# Side-chain changes in a minibinder for a Variovorax plasmid stabilization system protein

The target was a plasmid stabilization system protein from Variovorax.

Target sequence: MTELFGVEMTPQAEDDLERLFEFLVARSETLEELDHAQHVLHELRTSIKKRLAENPWAYRKASDGRRTTRRELIVGLGSTGYVALYEILPGREVRVLAIRHQREEDYH

Starting binder sequence: LSRKETERLRRRLQVFVEGAKETVGSKIEIAAKQARKVREAGGKASPESVRELRRLIRAAGESIEMLLQLKAALAPLEEIAAREEAEAQ

Co-folded model of the target and the binder:
Amino acid sequence: MTELFGVEMTPQAEDDLERLFEFLVARSETLEELDHAQHVLHELRTSIKKRLAENPWAYRKASDGRRTTRRELIVGLGSTGYVALYEILPGREVRVLAIRHQREEDYH
Amino acid sequence: LSRKETERLRRRLQVFVEGAKETVGSKIEIAAKQARKVREAGGKASPESVRELRRLIRAAGESIEMLLQLKAALAPLEEIAAREEAEAQ
């Protein structure tokens, strides 16, 4: 219905994705587990970009409480959760600032 | 390294290379977008905008270096695999 937001990954967020990916690859023992690691990387990028482009206001505020424009998106992939920290900018733009593994096994 | 260990390392490096390519591609697009903003502003580009472009170019360069290192590590393992495939035919 509404116009989509432009979603942009920062270099820090890309480095975070690579570190998360490296963690999964390092723990993989089989070809199937390596394929799963690639699937996770792809799904994280796709889900983050798609969901934030549709409505970045839909997700919770970041815990610092200082800005209503700084928020977190939780992406659940199987038994594992990931958190993308982002900021909503003027002009219907979104900047993904960081991505981390969710510490607790809290799934959607 | 045993044959099995070499093959496992080769597959892991192939996966790392594919992930690194995606990171490089994304960082290049980020830098390119900022470069277009600076170019379109001409002589009126802010110092902050130019500093951001330099930072983005450096970040992309660091990822390119990692990709090149991963590809260099992978190359001899791929040569071993190709030789073994030819011998099996």

All structures and outcomes described here were computed rather than measured, and remain likely but unverified predictions.

## Helix 1 and the target's charged surface

The first design combined the binder changes F16->W and K33->Y and was expected to bind less tightly than the start. F16 had packed against target E22 and V25, while K33 had formed a salt bridge with target E8. The variant could not be placed reliably on the target. Either the larger ring or the lost charge might have been responsible, and the starting sequence remained the working design.

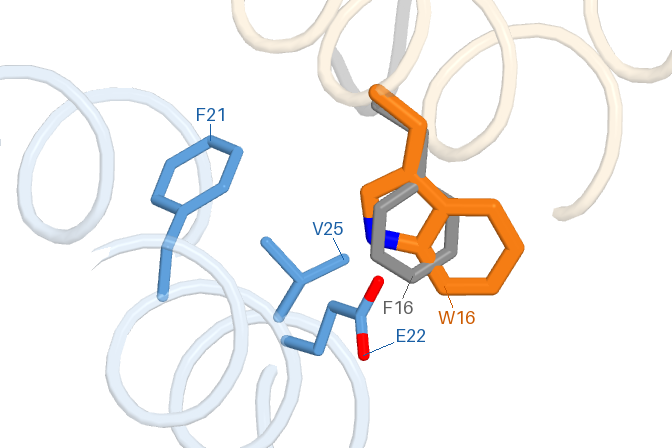
F16->W laid onto the earlier pose near target F21, E22 and V25, with the old side chain gray, the new one orange and target residues blue. Dashes in these pictures mark polar contacts in a single prediction; the text goes by what most predictions agree on, which may be fewer bonds.

Taken on its own, the binder change E22->L appeared neutral for predicted binding. The glutamate had formed a salt bridge with target R45, whereas leucine only grazed target L41 and R45. This suggested that the bridge contributed little here, as often happens when water competes for exposed charges. The change was not kept.

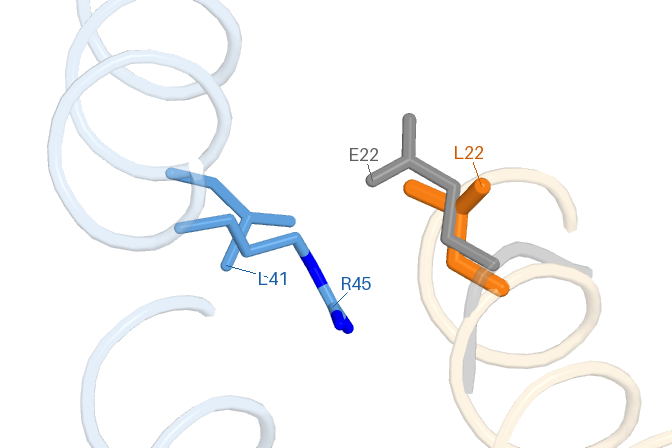
Binder E22->L beside target L41 and R45.

For F16->R, the computed result was weaker binding, and phenylalanine stayed. Its ring had rested on target V25 and E22, but no dependable pose emerged for arginine. Although a positive charge might seem suited to a neighboring glutamate, nonpolar packing was probably worth more at this site.

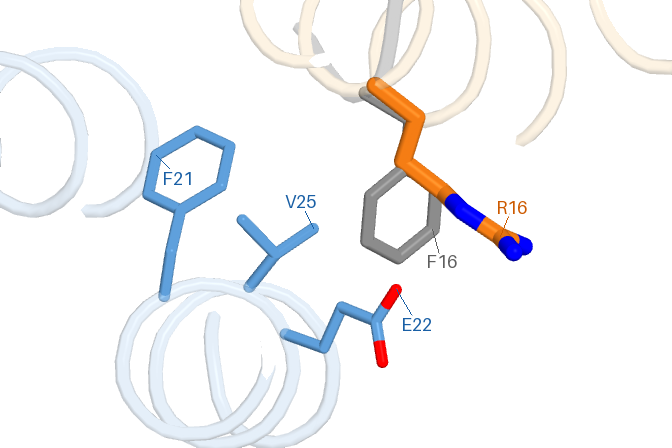
F16->R superimposed on the earlier pose, with target F21, E22 and V25.

With S26->D in place, the binder plausibly bound worse, according to the prediction. Serine had packed against target E14 and formed a hydrogen bond with it. The new arrangement was uncertain, but aspartate would replace a hydrogen-bond donor with a negative charge next to that glutamate. The working design kept S26.

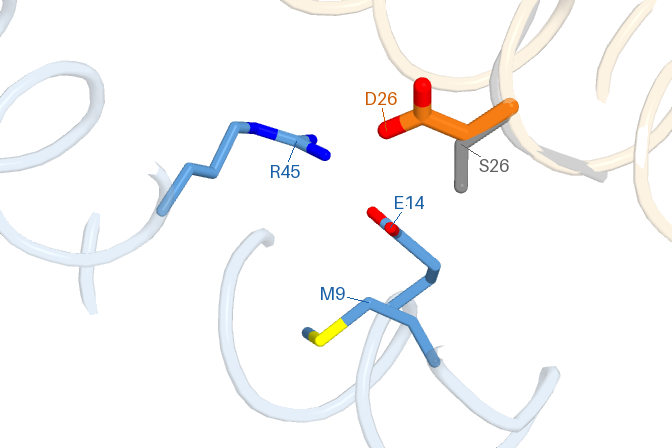
S26->D laid onto the earlier pose among target M9, E14 and R45.

Introducing F16->D was predicted to weaken binding, and the change was dropped. The variant had no well-defined position on the target. Aspartate offered little to replace the ring's packing on target V25 and may have repelled target E22. Since both charges had fared poorly at binder position 16, loss of the hydrophobic ring was the simplest shared explanation.

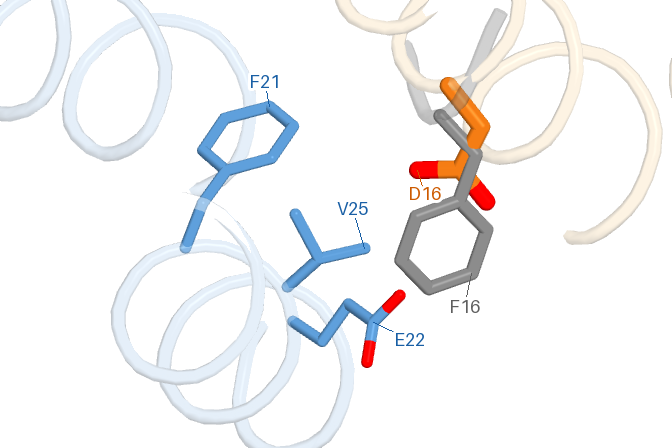
F16->D overlaid on the earlier pose, facing target F21, E22 and V25.

## The flanks and middle of helix 1

With R11->F, the binder was expected to bind about as tightly as the working design. Arginine had lain against target L31, and phenylalanine reached both L31 and L34. An aromatic ring suits leucine neighbors, yet the added contact brought no evident benefit, so R11 stayed.

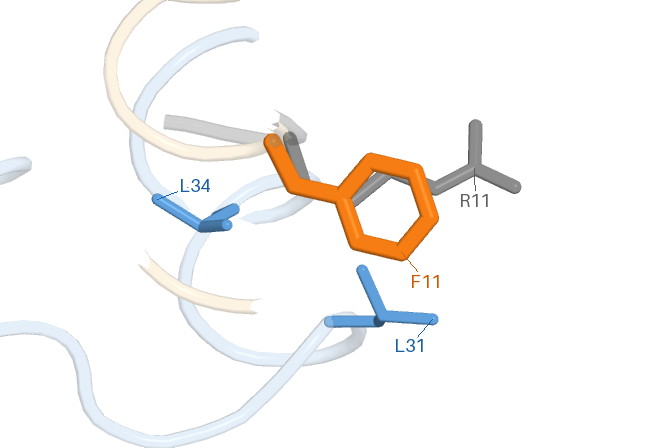
R11->F next to target L31 and L34.

By itself, T23->R appeared to disfavor binding in the prediction. Threonine had made only glancing contact with target E14, E18 and R45, and the arginine variant could not be positioned with confidence. Those light contacts did not explain the loss, though a long side chain may have been crowded there or repelled by target R45. T23 was retained.

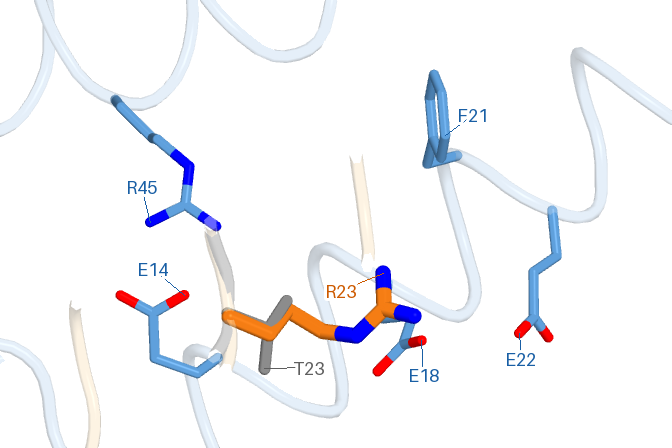
T23->R set onto the earlier pose, with target E14, E18, F21, E22 and R45.

The computed outcome for the paired binder changes E22->Q and L56->I was weaker binding. Binder E22 had paired with target R45, and L56, on helix 2, had packed against target P11. No trustworthy pose showed what replaced these contacts. Leucine had been tolerated at position 22, so the lost charge alone seemed an insufficient explanation, but neither change was isolated. Both were discarded.

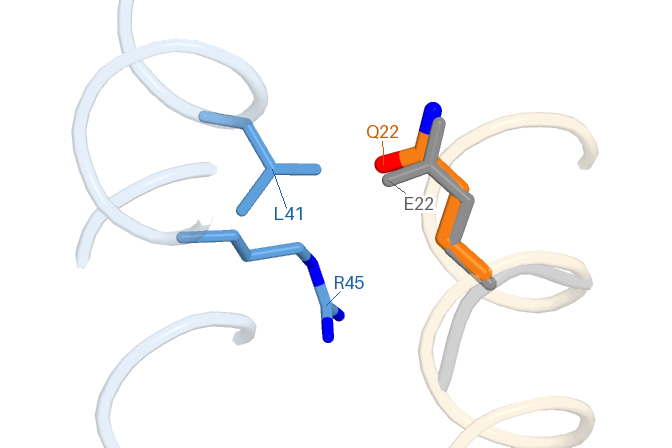
Binder E22->Q laid onto the earlier pose beside target L41 and R45.

Once K27->E was in place, the modelled binder plausibly held the target less well. Lysine had leaned on target P11 and formed a salt bridge with target D15. The variant's placement was unresolved, but reversing the charge would be expected to turn that attraction into repulsion. The working design kept its lysine.

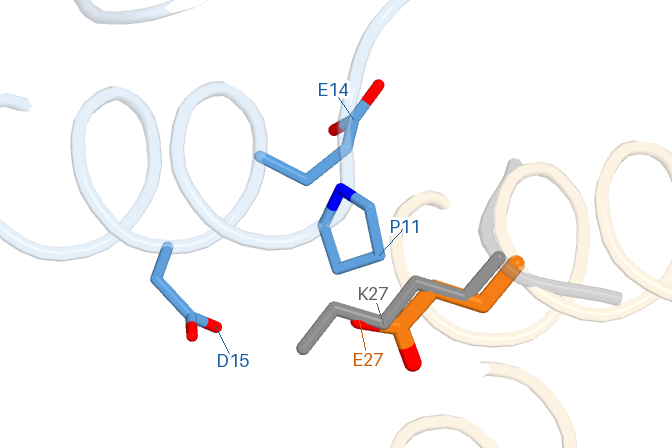
K27->E superimposed on the earlier pose near target P11, E14 and D15.

Adding T23->H and I30->W was predicted to make binding weaker, and neither was adopted. Binder T23 had only brushed the target, while I30 had packed on target M9 and T10. The pair gave no reliable complex. Both changes put rings in place of compact, branched side chains, so crowding at either site was possible.

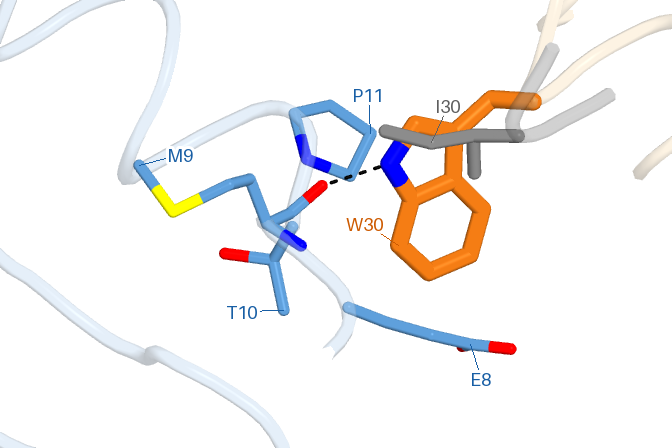
I30->W with target E8, M9, T10 and P11.

With R11->Y, binding was expected to stay about the same. Where arginine had contacted target L31, tyrosine packed on L31 and L34 and formed a hydrogen bond with target D35. As with phenylalanine, the extra contacts did not improve the design, suggesting that binder position 11 was tolerant but contributed little. Arginine again remained.

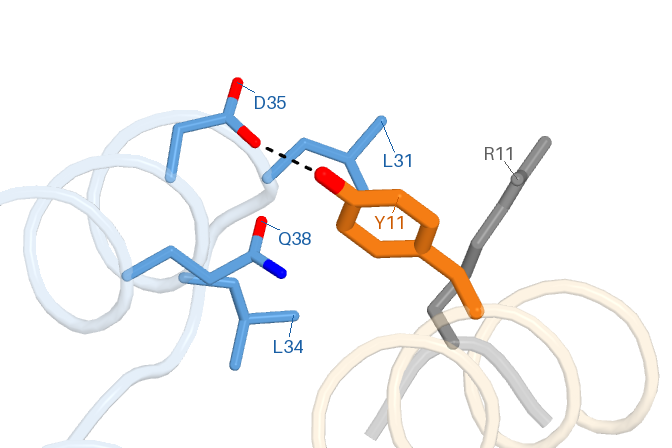
R11->Y among target L31, L34, D35 and Q38.

Taken together, T23->H and S26->Y appeared to disfavor modelled binding. Both original residues had sat near target E14, with serine forming a hydrogen bond to it, and the variant found no convincing pose. This stretch of the binder helix may have lain too close to the target for large side chains, although the two effects could not be separated. The working design was unchanged.

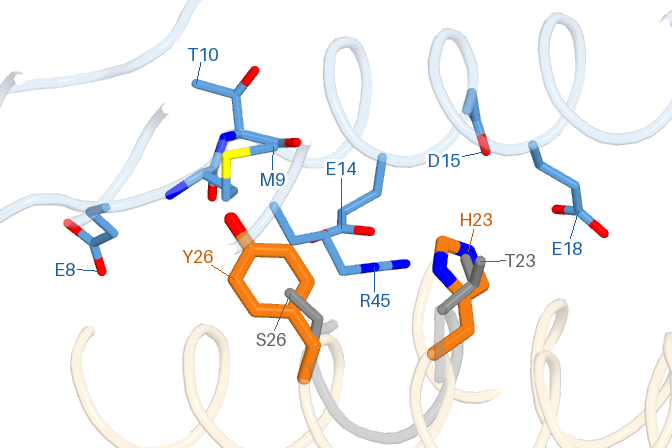
T23->H and S26->Y overlaid on the earlier pose, with target residues including M9, E14, E18 and R45.

## Helix 1 and the target's loops

For R12->M with S26->D, the calculation gave weaker binding, and the pair was set aside. Binder R12 had packed on target V25 and L34 and donated a hydrogen bond to the backbone of target S28, which a methionine side chain cannot do. The new contacts were uncertain. Because S26->D had already been unfavorable alone, this design revealed little about position 12.

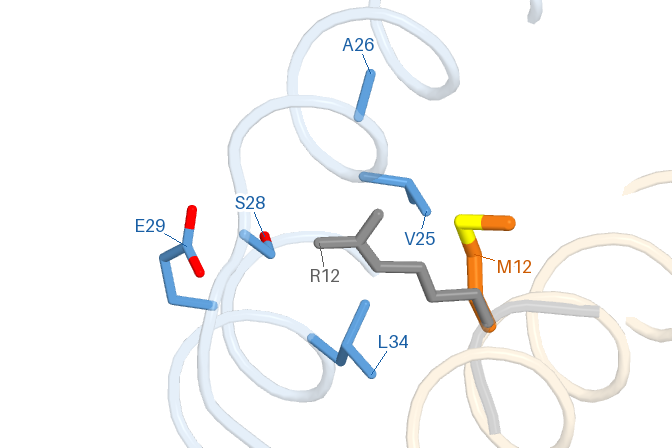
R12->M laid onto the earlier pose near target V25, S28, E29 and L34.

With R8->M in place, the prediction was that the binder plausibly bound far better. Arginine had scarcely reached target E29, whereas methionine packed against E29 and T30 in the target's loop and L34 in the adjoining helix. A flexible, nonpolar side chain probably settled against this surface without the cost of stripping water from a charge. This variant became the working design.

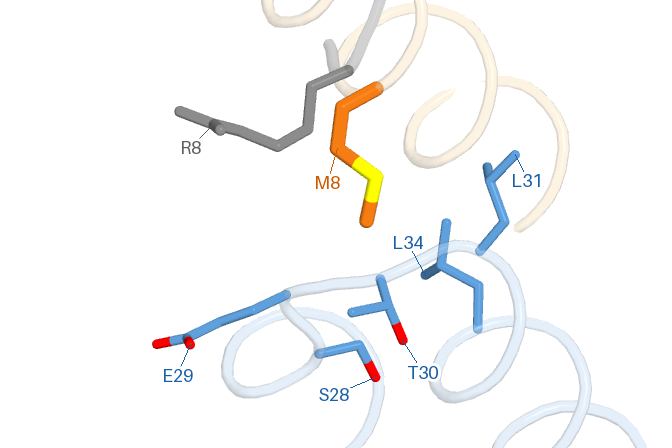
R8->M beside target S28, E29, T30, L31 and L34.

Adding F16->A and E18->R to that binder was expected to make binding far weaker. F16 had covered target E22 and V25, while binder E18 had only skimmed target Q38. No dependable arrangement was obtained for the pair. Removal of the ring fitted the earlier losses at position 16, but the charge reversal might also have contributed. Neither change was kept.

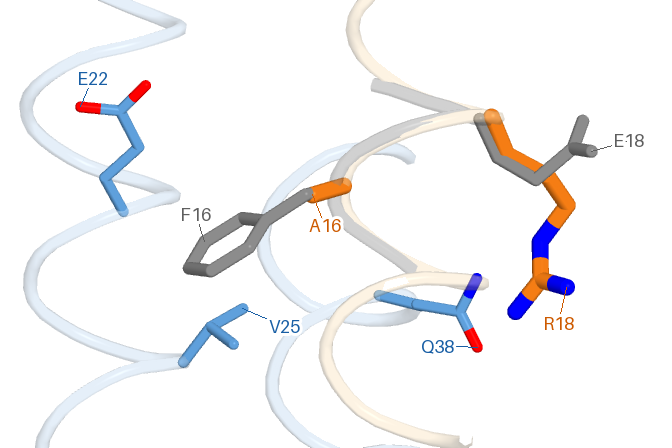
Binder F16->A and E18->R set onto the earlier pose, with target E22, V25 and Q38.

With F16->L and I30->T, the binder was expected to bind much less tightly. In the working design, F16 lay on target E22 and V25, and I30 on target M9, T10 and P11. The variant's pose remained in doubt. Leucine lacks a broad, flat face, and threonine is smaller and more polar than isoleucine, so either patch could have lost packing. Both original residues stayed.

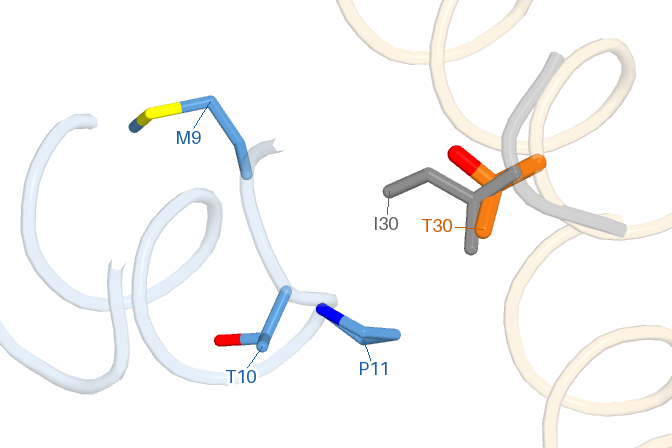
I30->T superimposed on the earlier pose against target M9, T10 and P11.

## Helix 2 and the neighboring face of helix 1

On its own, M66->Y appeared to favor predicted binding strongly. Methionine, on binder helix 2, had made only marginal contact with target E18. Tyrosine packed against target E18 and E22 and formed a hydrogen bond with the latter. Its ring probably covered the glutamates' nonpolar stems while its hydroxyl satisfied a carboxylate. The change joined R8->M in the working design.

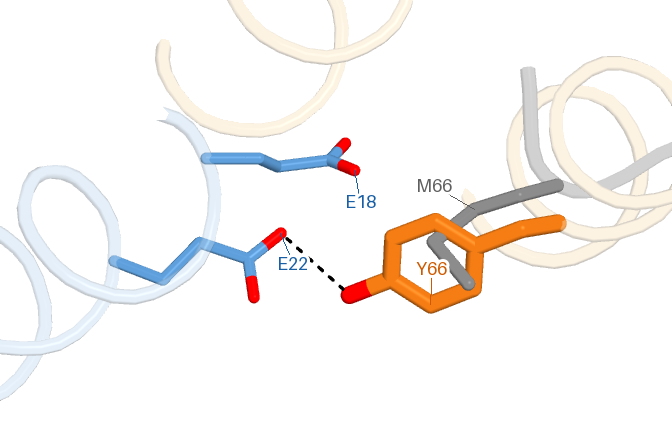
M66->Y alongside target E18 and E22.

The computed effect of A59->D was far weaker binding, so alanine was retained. Its methyl group had rested against target P11, and the aspartate variant could not be reliably placed. A larger, charged group probably fitted poorly against the proline ring, and nearby target D15 may have added repulsion.

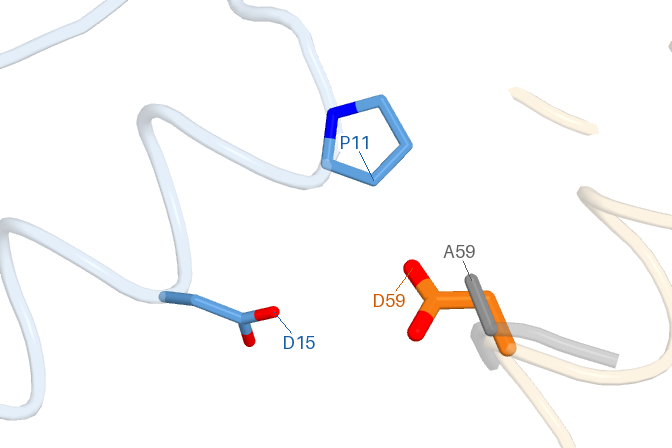
A59->D laid onto the earlier pose near target P11 and D15.

With V15->Y and L56->Q in place, the modelled binder plausibly bound better. Valine, on helix 1, had packed on target F21, V25 and Q38. Tyrosine kept those contacts, reached target L34 and formed a hydrogen bond with target D35. Glutamine only grazed target P11, where leucine had packed, and elsewhere binder E22 gained a hydrogen bond to target H42. The contacts pointed toward tyrosine, but neither change was tested alone, and both were carried forward.

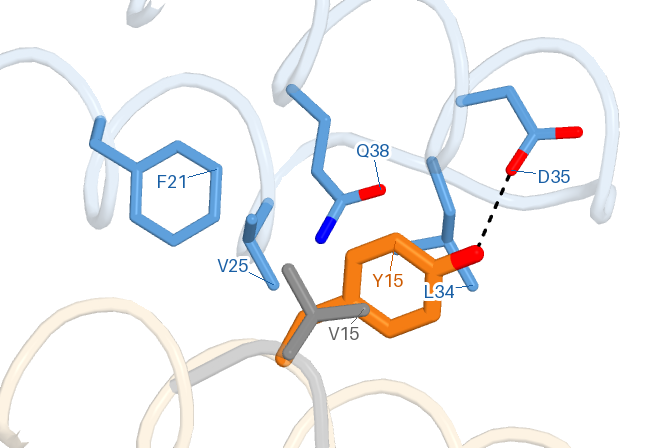
V15->Y surrounded by target F21, V25, L34, D35 and Q38.

## The whole interface

The best design overall carried R8->M, V15->Y, L56->Q and M66->Y. It was predicted to bind far better than the start, and its interface was modelled with confidence.

Final binder sequence: LSRKETEMLRRRLQYFVEGAKETVGSKIEIAAKQARKVREAGGKASPESVRELRRQIRAAGESIEYLLQLKAALAPLEEIAAREEAEAQ

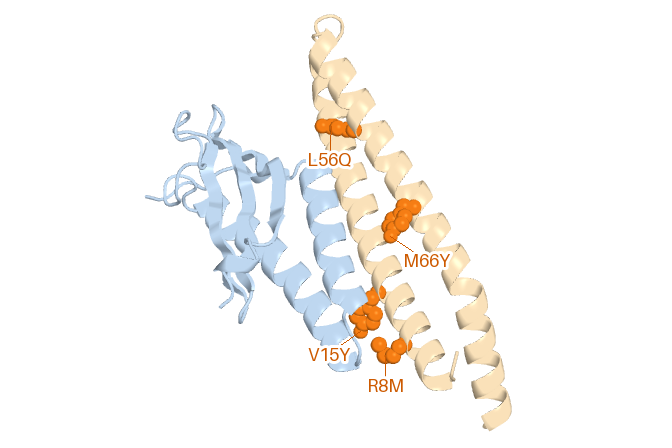
The final complex, with the target pale blue, the binder pale orange and the side chains that differ from the start shown as orange spheres.

The predictions favored nonpolar and aromatic side chains over the target surface around F21, V25 and L34. On the binder, this meant methionine at position 8 against the loop, phenylalanine at 16 and tyrosine at 15, the last supported only in combination with Q56. Binder R12 added a hydrogen bond to the loop's backbone, though its importance was not isolated. On helix 2, the predictions strongly favored tyrosine at 66, which offered both packing and a hydrogen bond to the target's glutamates.

Around target P11, E14 and D15, the favored binder had small residues at T23, S26 and A59 and a positive charge at K27. Binder I30 and K33 extended the interface to target M9 and E8, but were changed only in pairs. Binder position 11 accepted aromatic rings, and position 22 accepted leucine, without predicted gain.

The changes to avoid, according to the predictions, were acidic residues at binder positions 26, 27 and 59, a charge of either sign in place of F16, and a long side chain such as arginine at 23.